The target is a DUF3601 domain-containing protein.

Target sequence: MQQNNFNDIRIDTGKKIKKIFGNKIRGIEYYDVVEEAGHWSFKIGFFAYDYFYVVFTYELDIIGFSIEVGNGRLISVMNTHNCYSNTDMEAYIRRIVEELELRIPDKYLQTRGWL

Starting minibinder: NRNYPGMRLLEAYEKQIGRYRFEVYIYRQEDDSLFVSIEAYDENGRFRRRLEGLFFKDDFDNPEEALEEAPEELFEHIFPMIESLYEAVRRE

Folding the sequences together gives this model.
């Protein structure tokens, strides 16, 4: 019997993103969801800091965060290879928050109360 | 609910835009978060795409209202989601 952890991974990841990002985001979207035998994938999209549209990608246990730019192209936040099954997701998401904030002007973050 | 264990269905409705029909389902989770599922069907009744959303109390300008049945502010989030899904299916 195949274990159906797919919903757990999807929903728990979104909740962890909200937990760590807090008031820096407002709502989370799930899209491009594929649940087939031997192939699980999905994307989570959210607008962060009113500044970036961020996309989390899960495909076959491989995960990553990217920023979506003007023509729908994705640019990786961190150039690291991560697998969901061996990643401390809360620590990983905290690193992503740090990396995104490095790409945002300090004055902008200070004005919003995020610095 | 069979696809979303631990979620309670609050509301279901549909909306027609052009030749596409969108079925919207709004659920409450045990942690009081709201989960939205929007399914797009073409004019032949064939499923095309799904878009889902997760919203917490502090995602709303009036957090107390977000804990009521299907809060009015939630629809301000759903309408853009439907529009995004419509654009995605029409480009296919």
């Amino acid at each position: 019997m195949q274990q159906n952890n797919f919903n757990d991974i999807r929903i728990d990841t979104g909740k962890k993103i909200k937990k760590i990002f807090g008031n820096k985001i407002r709502g989370i979207e799930y899209y491009d969801v594929v649940e087939e035998a031997g192939h699980w994938s999905f994307k989570i999209g959210f607008f962060a800091y009113d500044y970036f549209y961020v996309v989390f990608t899960y495909e076959l246990d491989i995960i990553g965060f990217s920023i979506e730019v003007g023509n729908g192209r994705l640019i990786s936040v961190m150039n690291t290879h991560n697998c969901y099954s061996n990643t401390d997701m809360e620590a990983y998401i905290r690193r992503i928050v740090e990396e995104l904030e490095l790409r945002i002007p300090d004055k902008y973050l200070q004005t919003r109360g995020w610095l | 609910n069979r696809n979303y264990p631990g979620m309670r269905l609050l509301e279901a409705y549909e909306k027609q835009i052009g030749r596409y029909r969108f079925e919207v389902y709004i659920y409450r989770q045990e942690d009081d978060s709201l989960f939205v599922s929007i399914e797009a069907y073409d004019e032949n009744g064939r499923f095309r795409r799904r878009l889902e959303g997760l919203f917490f109390k502090d995602d709303f300008d009036n957090p107390e209202e977000a804990l009521e049945e299907a809060p009015e502010e939630l629809f301000e989030h759903i309408f853009p989601m439907i529009e995004s899904l419509y654009e995605a299916v029409r480009r296919e």

All structures and all effects described here, whether gains, losses or neither, are computed rather than measured.

The first variant makes the change F56→I in a binder loop, where the phenylalanine lies against the target's K15 and K18. The modelled interface deteriorates sharply. Isoleucine reaches only K18, and among other shifts the binder's D58 loses its salt bridge to that lysine. A broad ring probably covers the hydrocarbon stems of both lysines better than a short, branched side chain can.

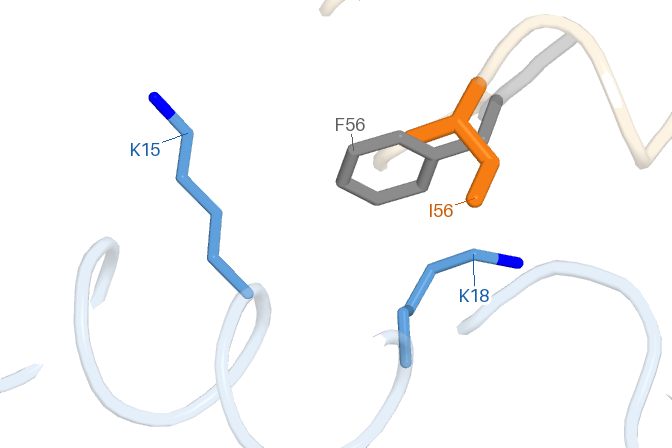
F56→I beside target K15 and K18, with the old side chain in gray, the new one in orange and target residues in blue. Throughout, dashed lines are the polar contacts of just the one model drawn; only those that persist from model to model count as bonds in the text.

The starting design remains the incumbent, the best so far and the base for further changes. In its fourth strand, L54 nestles against target G14, K15 and I28 and forms a backbone hydrogen bond with I28. L54→I is predicted to be very damaging. The backbone bond survives, but the side chain now meets target I11 and Y30. Since these residues are isomers, shape is the likely cause: leucine branches farther out, which may let it fill the space over the glycine.

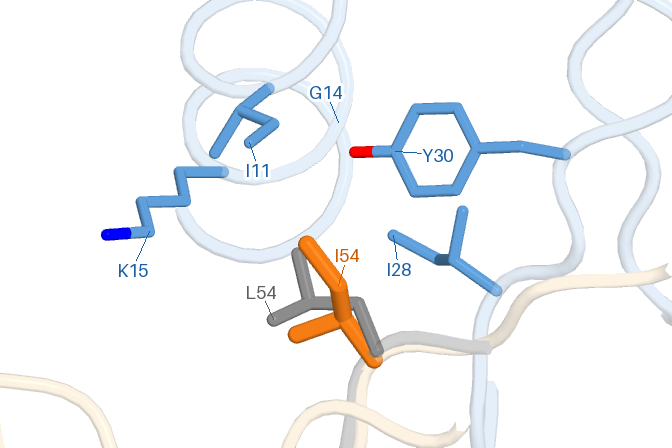
L54→I with target I11, G14, K15, I28 and Y30.

L54→K puts a charge in that same spot among target G14, K15 and I28. This variant is a far poorer predicted binder, and its placement on the target is uncertain. Lysine would presumably bury its charge in a greasy site, with the target's positive K15 close by.

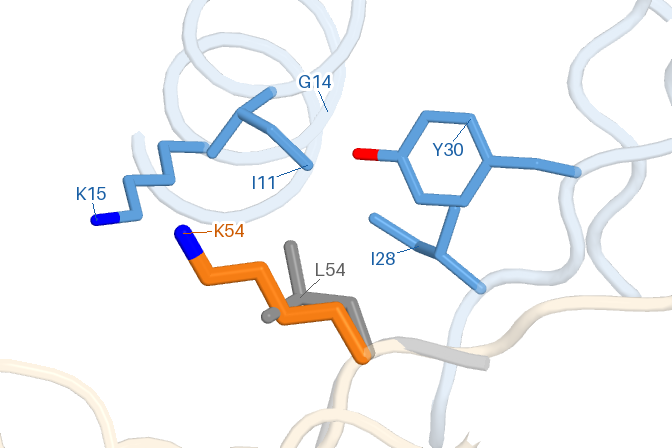
L54→K laid onto the incumbent's pose, near target G14, K15 and I28.

Y4→E and E52→R come as a pair. The binder's loop residue Y4 only grazes target R10, while E52, in the fourth strand, forms a salt bridge with R10 and meets target Y30 through both side chain and backbone. Together the changes are predicted to destabilize the complex severely. No reliable binding arrangement emerges. Repulsion between the new arginine and R10 is plausible, though the two changes cannot be separated.

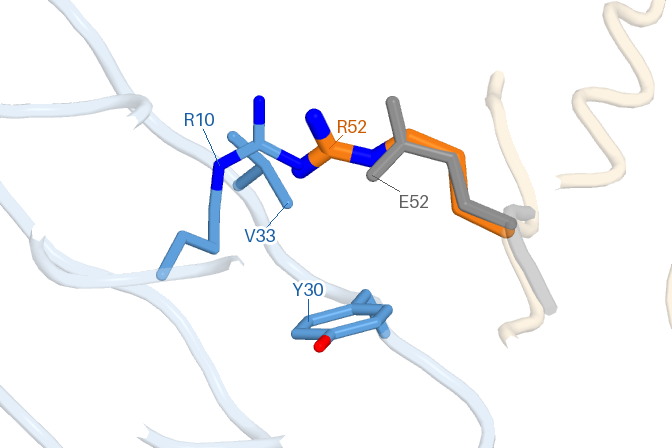
E52→R superimposed on the incumbent's pose, with target R10, Y30 and V33.

The next variant replaces the same partner of target R10 through E52→K, and adds E73→L in the binder's second helix, where the glutamate brushes target R26. The combination is predicted to be very harmful, and leaves the binder without a clear docking position. Again a positive charge would face R10, although the helix change may contribute.

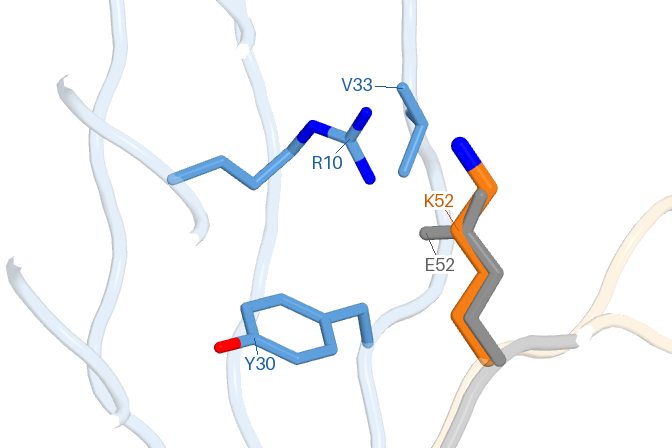
E52→K overlaid on the incumbent's pose, beside target R10, Y30 and V33.

In the binder's third strand, F35 rests on target I11 and Y30. With F35→H the modelled interface deteriorates, though less than in the preceding variants. Histidine makes only glancing contact with I11 and loses Y30. Its smaller, more polar ring seems a weaker cover for this hydrophobic patch.

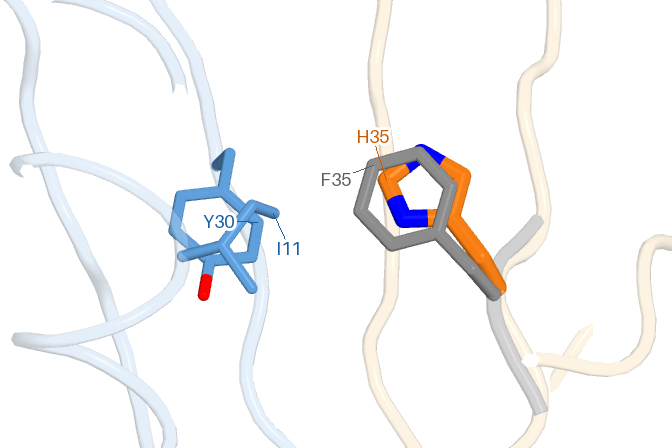
F35→H with target I11 and Y30.

E52→I, made alone, swaps the glutamate that touches target R10 and Y30 for a hydrophobic residue. The result is a much poorer predicted binder, with no dependable placement. Isoleucine generally suits strands and brings no repelling charge, so the loss suggests that the acid's attraction to R10 matters in its own right.

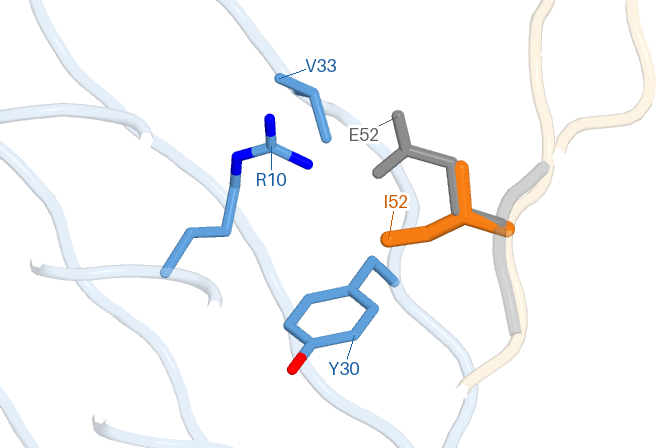
E52→I laid onto the incumbent's pose, with target R10, Y30 and V33.

Another variant combines Y4→F, which removes a hydroxyl from a residue skimming target R10, with E52→Y, which replaces that arginine's salt-bridge partner. The pair is predicted to be highly damaging. The complex is too uncertain for its contacts to be read. An aromatic ring probably cannot stand in for the charge at binder position 52, and this variant says little about Y4→F itself.

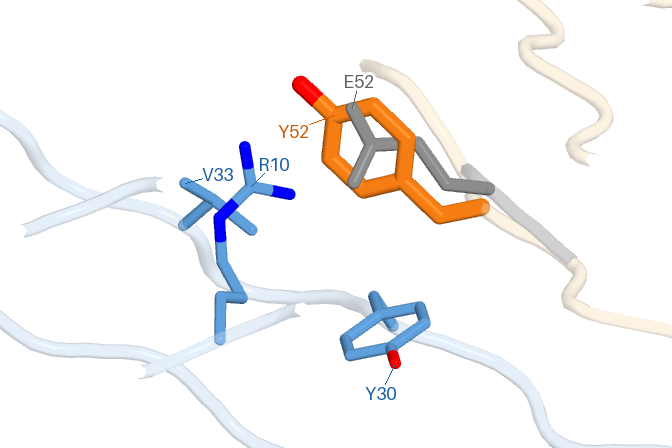
E52→Y superimposed on the incumbent's pose, near target R10, Y30 and V33.

F56→W and D59→E enlarge two binder loop residues while preserving their character. F56 covers target K15 and K18; D59 forms a salt bridge with K18, leans on target R26 and hydrogen-bonds with R26 and G27. The modelled interface deteriorates greatly. Both new residues keep those contacts, but binder L54 slips off target G14 and binder D61 loses its salt bridge to R26. Extra bulk may nudge the neighbors out of place, though the contacts do not show which change is responsible.

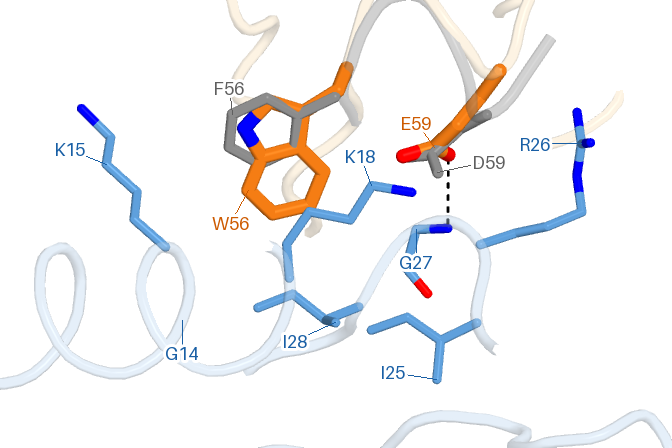
F56→W and D59→E among target K15, K18, R26 and G27.

D59→R reverses the charge of the loop aspartate beside target K18, R26 and G27. It is predicted to destabilize the complex strongly, and no trustworthy bound arrangement is found. An arginine would likely be unwelcome so near the target's lysine and arginine.

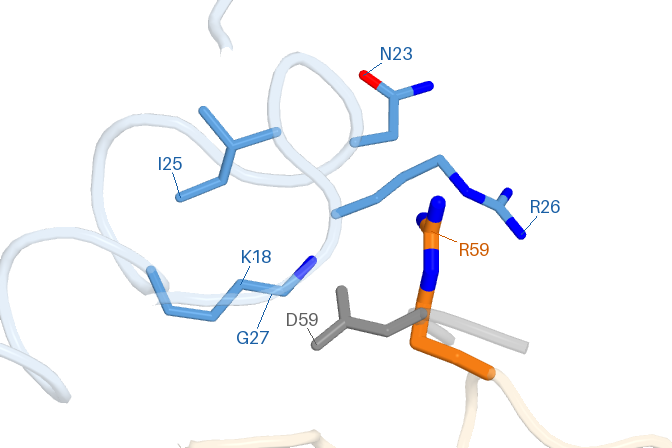
D59→R overlaid on the incumbent's pose, with target K18, R26 and G27.

D59→A trims the same side chain to a methyl group, removing the acid that pairs with target K18. This too is predicted to be very harmful, with the binder's position left in doubt. Alanine adds neither bulk nor positive charge, so aspartate seems to supply something useful, perhaps its charge, its hydrogen bonding or support for the loop's shape.

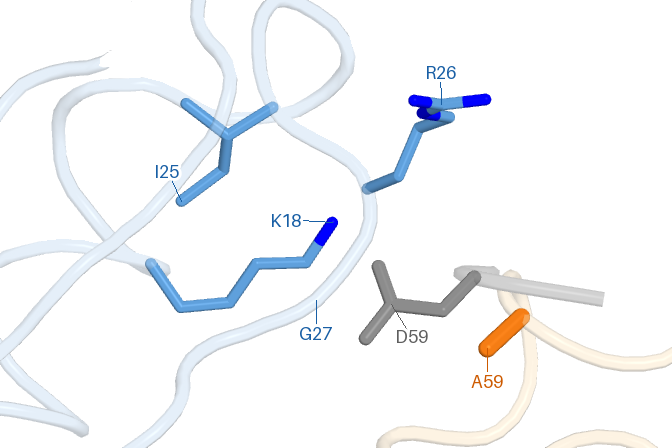
D59→A with target K18, I25, R26 and G27.

F35→Y adds a hydroxyl to the ring lying on target I11 and Y30, and E73→D shortens the helix residue at the edge of target R26. This variant is a far poorer predicted binder. The binder's Y35 keeps I11 but loses Y30, and D73 has no lasting contact with the target. As with histidine, a polar group may suit the patch badly, but the helix change could share the blame.

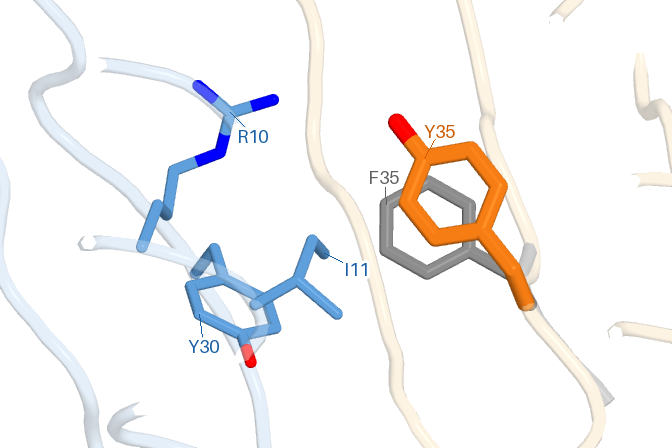
F35→Y beside target R10, I11 and Y30.

E52→V alters the strand position that engages target R10 and Y30, while F60→Y alters a loop residue in faint contact with target R26. The two are predicted to be severely damaging, and the binder finds no well-defined seat. The effect of F60→Y is unresolved, but valine, like isoleucine, has no way to form the salt bridge.

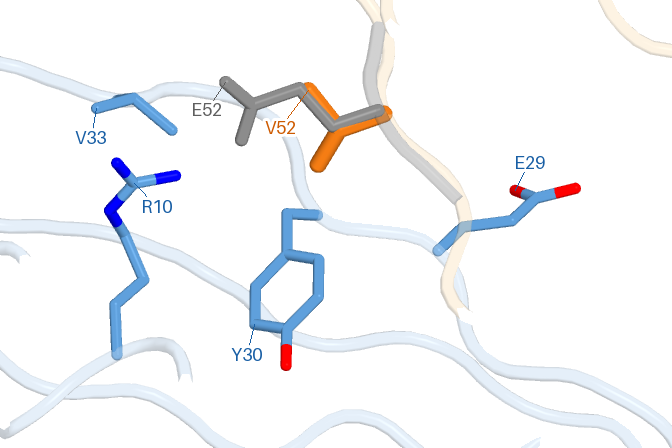
E52→V laid onto the incumbent's pose, with target R10, E29, Y30 and V33.

L54→P replaces the leucine set against target G14, K15 and I28, and D61→Y removes a loop salt bridge to target R26. A large destabilization of the complex is predicted, with no credible placement to inspect. Proline lacks a backbone amide hydrogen and tends to disrupt strands, so it may spoil the pairing with I28. Losing the acid could add to the cost.

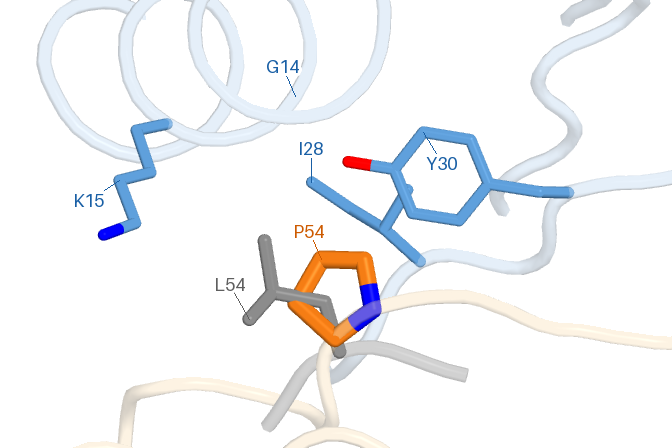
L54→P superimposed on the incumbent's pose, near target G14, K15, I28 and Y30.

In the binder's second strand, Q29 forms a hydrogen bond with target K15. With Q29→D the modelled interface improves, and this variant becomes the incumbent. The aspartate forms a salt bridge with K15, which the binder's D31 also engages in the starting design. Turning a neutral contact into a charged one probably suits this lysine-rich stretch of target helix.

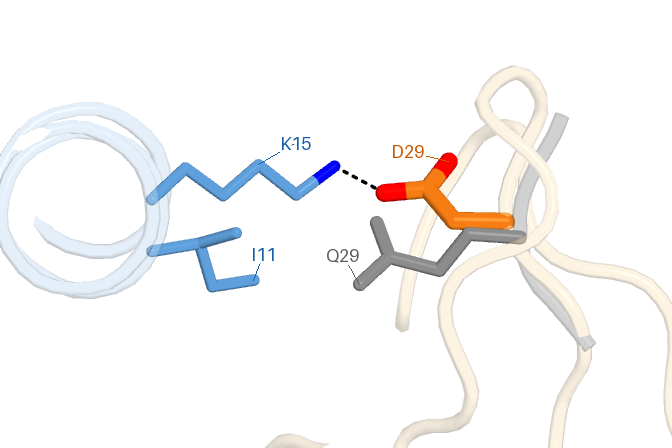
Q29→D with target I11 and K15.

On top of Q29→D come Y4→R and F60→R. In the incumbent, Y4 lightly touches target R10 and I11, and F60 grazes target R26. The pair is predicted to be very harmful. Binder R4 sits close to the like-charged R10, R60 finds no steady partner, and binder F55 and D59 lose contacts with target G27 and R26, respectively. Adding positive charge opposite a positive surface is the likely problem, though neither change is tested alone.

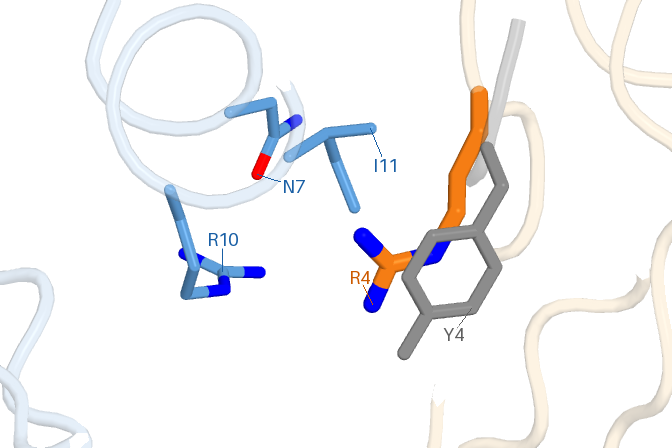
Y4→R beside target N7, R10 and I11.

F55→M, also made on the Q29→D design, replaces a fourth-strand ring that lies over target G27. The modelled interface deteriorates markedly. Methionine makes no consistent target contact, and the salt bridges from binder D59 to target K18 and from binder D61 to target R26 disappear. The rigid ring may help organize the adjoining loop in a way that a flexible chain cannot.

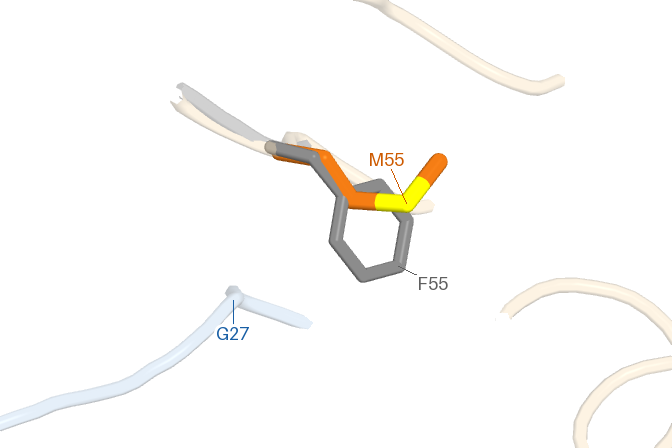
F55→M with target G27.

Y4→F returns, now with E69→R, on the same incumbent. Both positions are in binder loops: Y4 brushes target R10 and I11, and E69 has no regular target contact. The combination is predicted to be advantageous, and both changes are kept. F4 settles against target N7, while R69 still has no steady partner. Meanwhile binder F55 leaves target G27, and binder D59 gives up its salt bridge to target K18 and its backbone hydrogen bond to target R26. Closer packing by F4 may help, but an indirect effect of R69 is possible, and the contacts do not fully explain the gain.

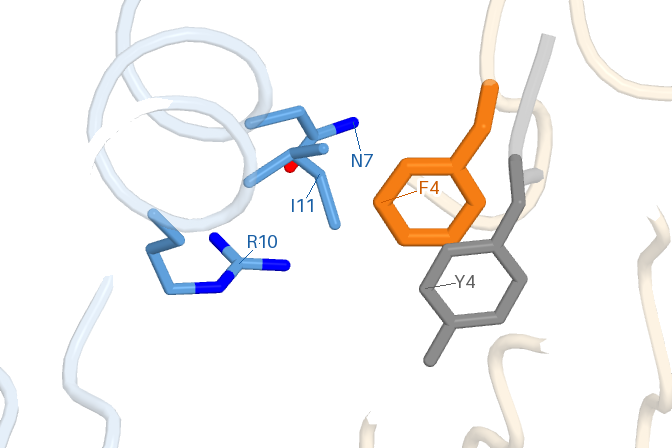
Y4→F with target N7, R10 and I11.

The best design overall carries Y4→F, Q29→D and E69→R, and is a better predicted binder than the starting design.

Final sequence: NRNFPGMRLLEAYEKQIGRYRFEVYIYRDEDDSLFVSIEAYDENGRFRRRLEGLFFKDDFDNPEEALERAPEELFEHIFPMIESLYEAVRRE

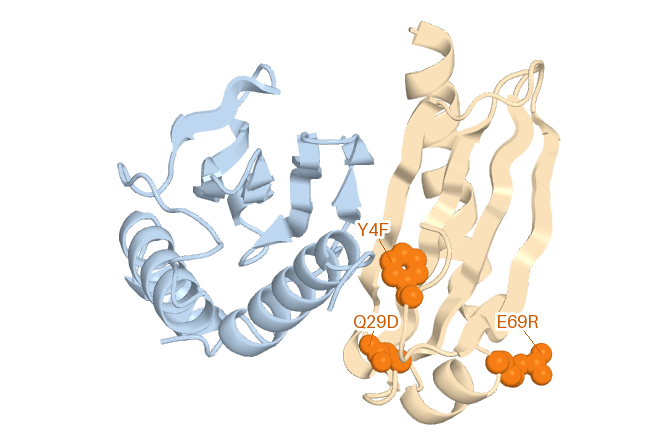
The final complex, with the target in pale blue, the binder in pale orange and side chains that differ from the start as orange spheres.

For this target, the predictions favor a binder strand that pairs its backbone with target I28 and Y30, anchored by leucine at binder position 54 and glutamate at 52. The leucine fits against target G14, K15 and I28, where even isoleucine is a poor substitute. The glutamate meets target R10, and every variant lacking it fares much worse. Around that strand, phenylalanine is preferred at binder position 35, over target I11 and Y30, and at 56, across target K15 and K18.

The predictions also favor acids facing the target's lysines: binder D29 and D31 at K15, and binder D58 at K18. Positive residues find partners where the target is acidic, with binder R49 at target D32 and binder R50 at target E35. Binder F55 and D59 are worth keeping even though their contacts fade in the final model, because replacing either is predicted to be costly. Binder F4 and R69 are supported only as a pair.

The things to avoid, by these predictions, are new positive charges near target R10, K15, K18 or R26, polar rings over target I11 and Y30, and probably proline in the pairing strand. Even conservative swaps at the hydrophobic anchors deserve caution, since this surface appears to select for side-chain shape as well as chemistry.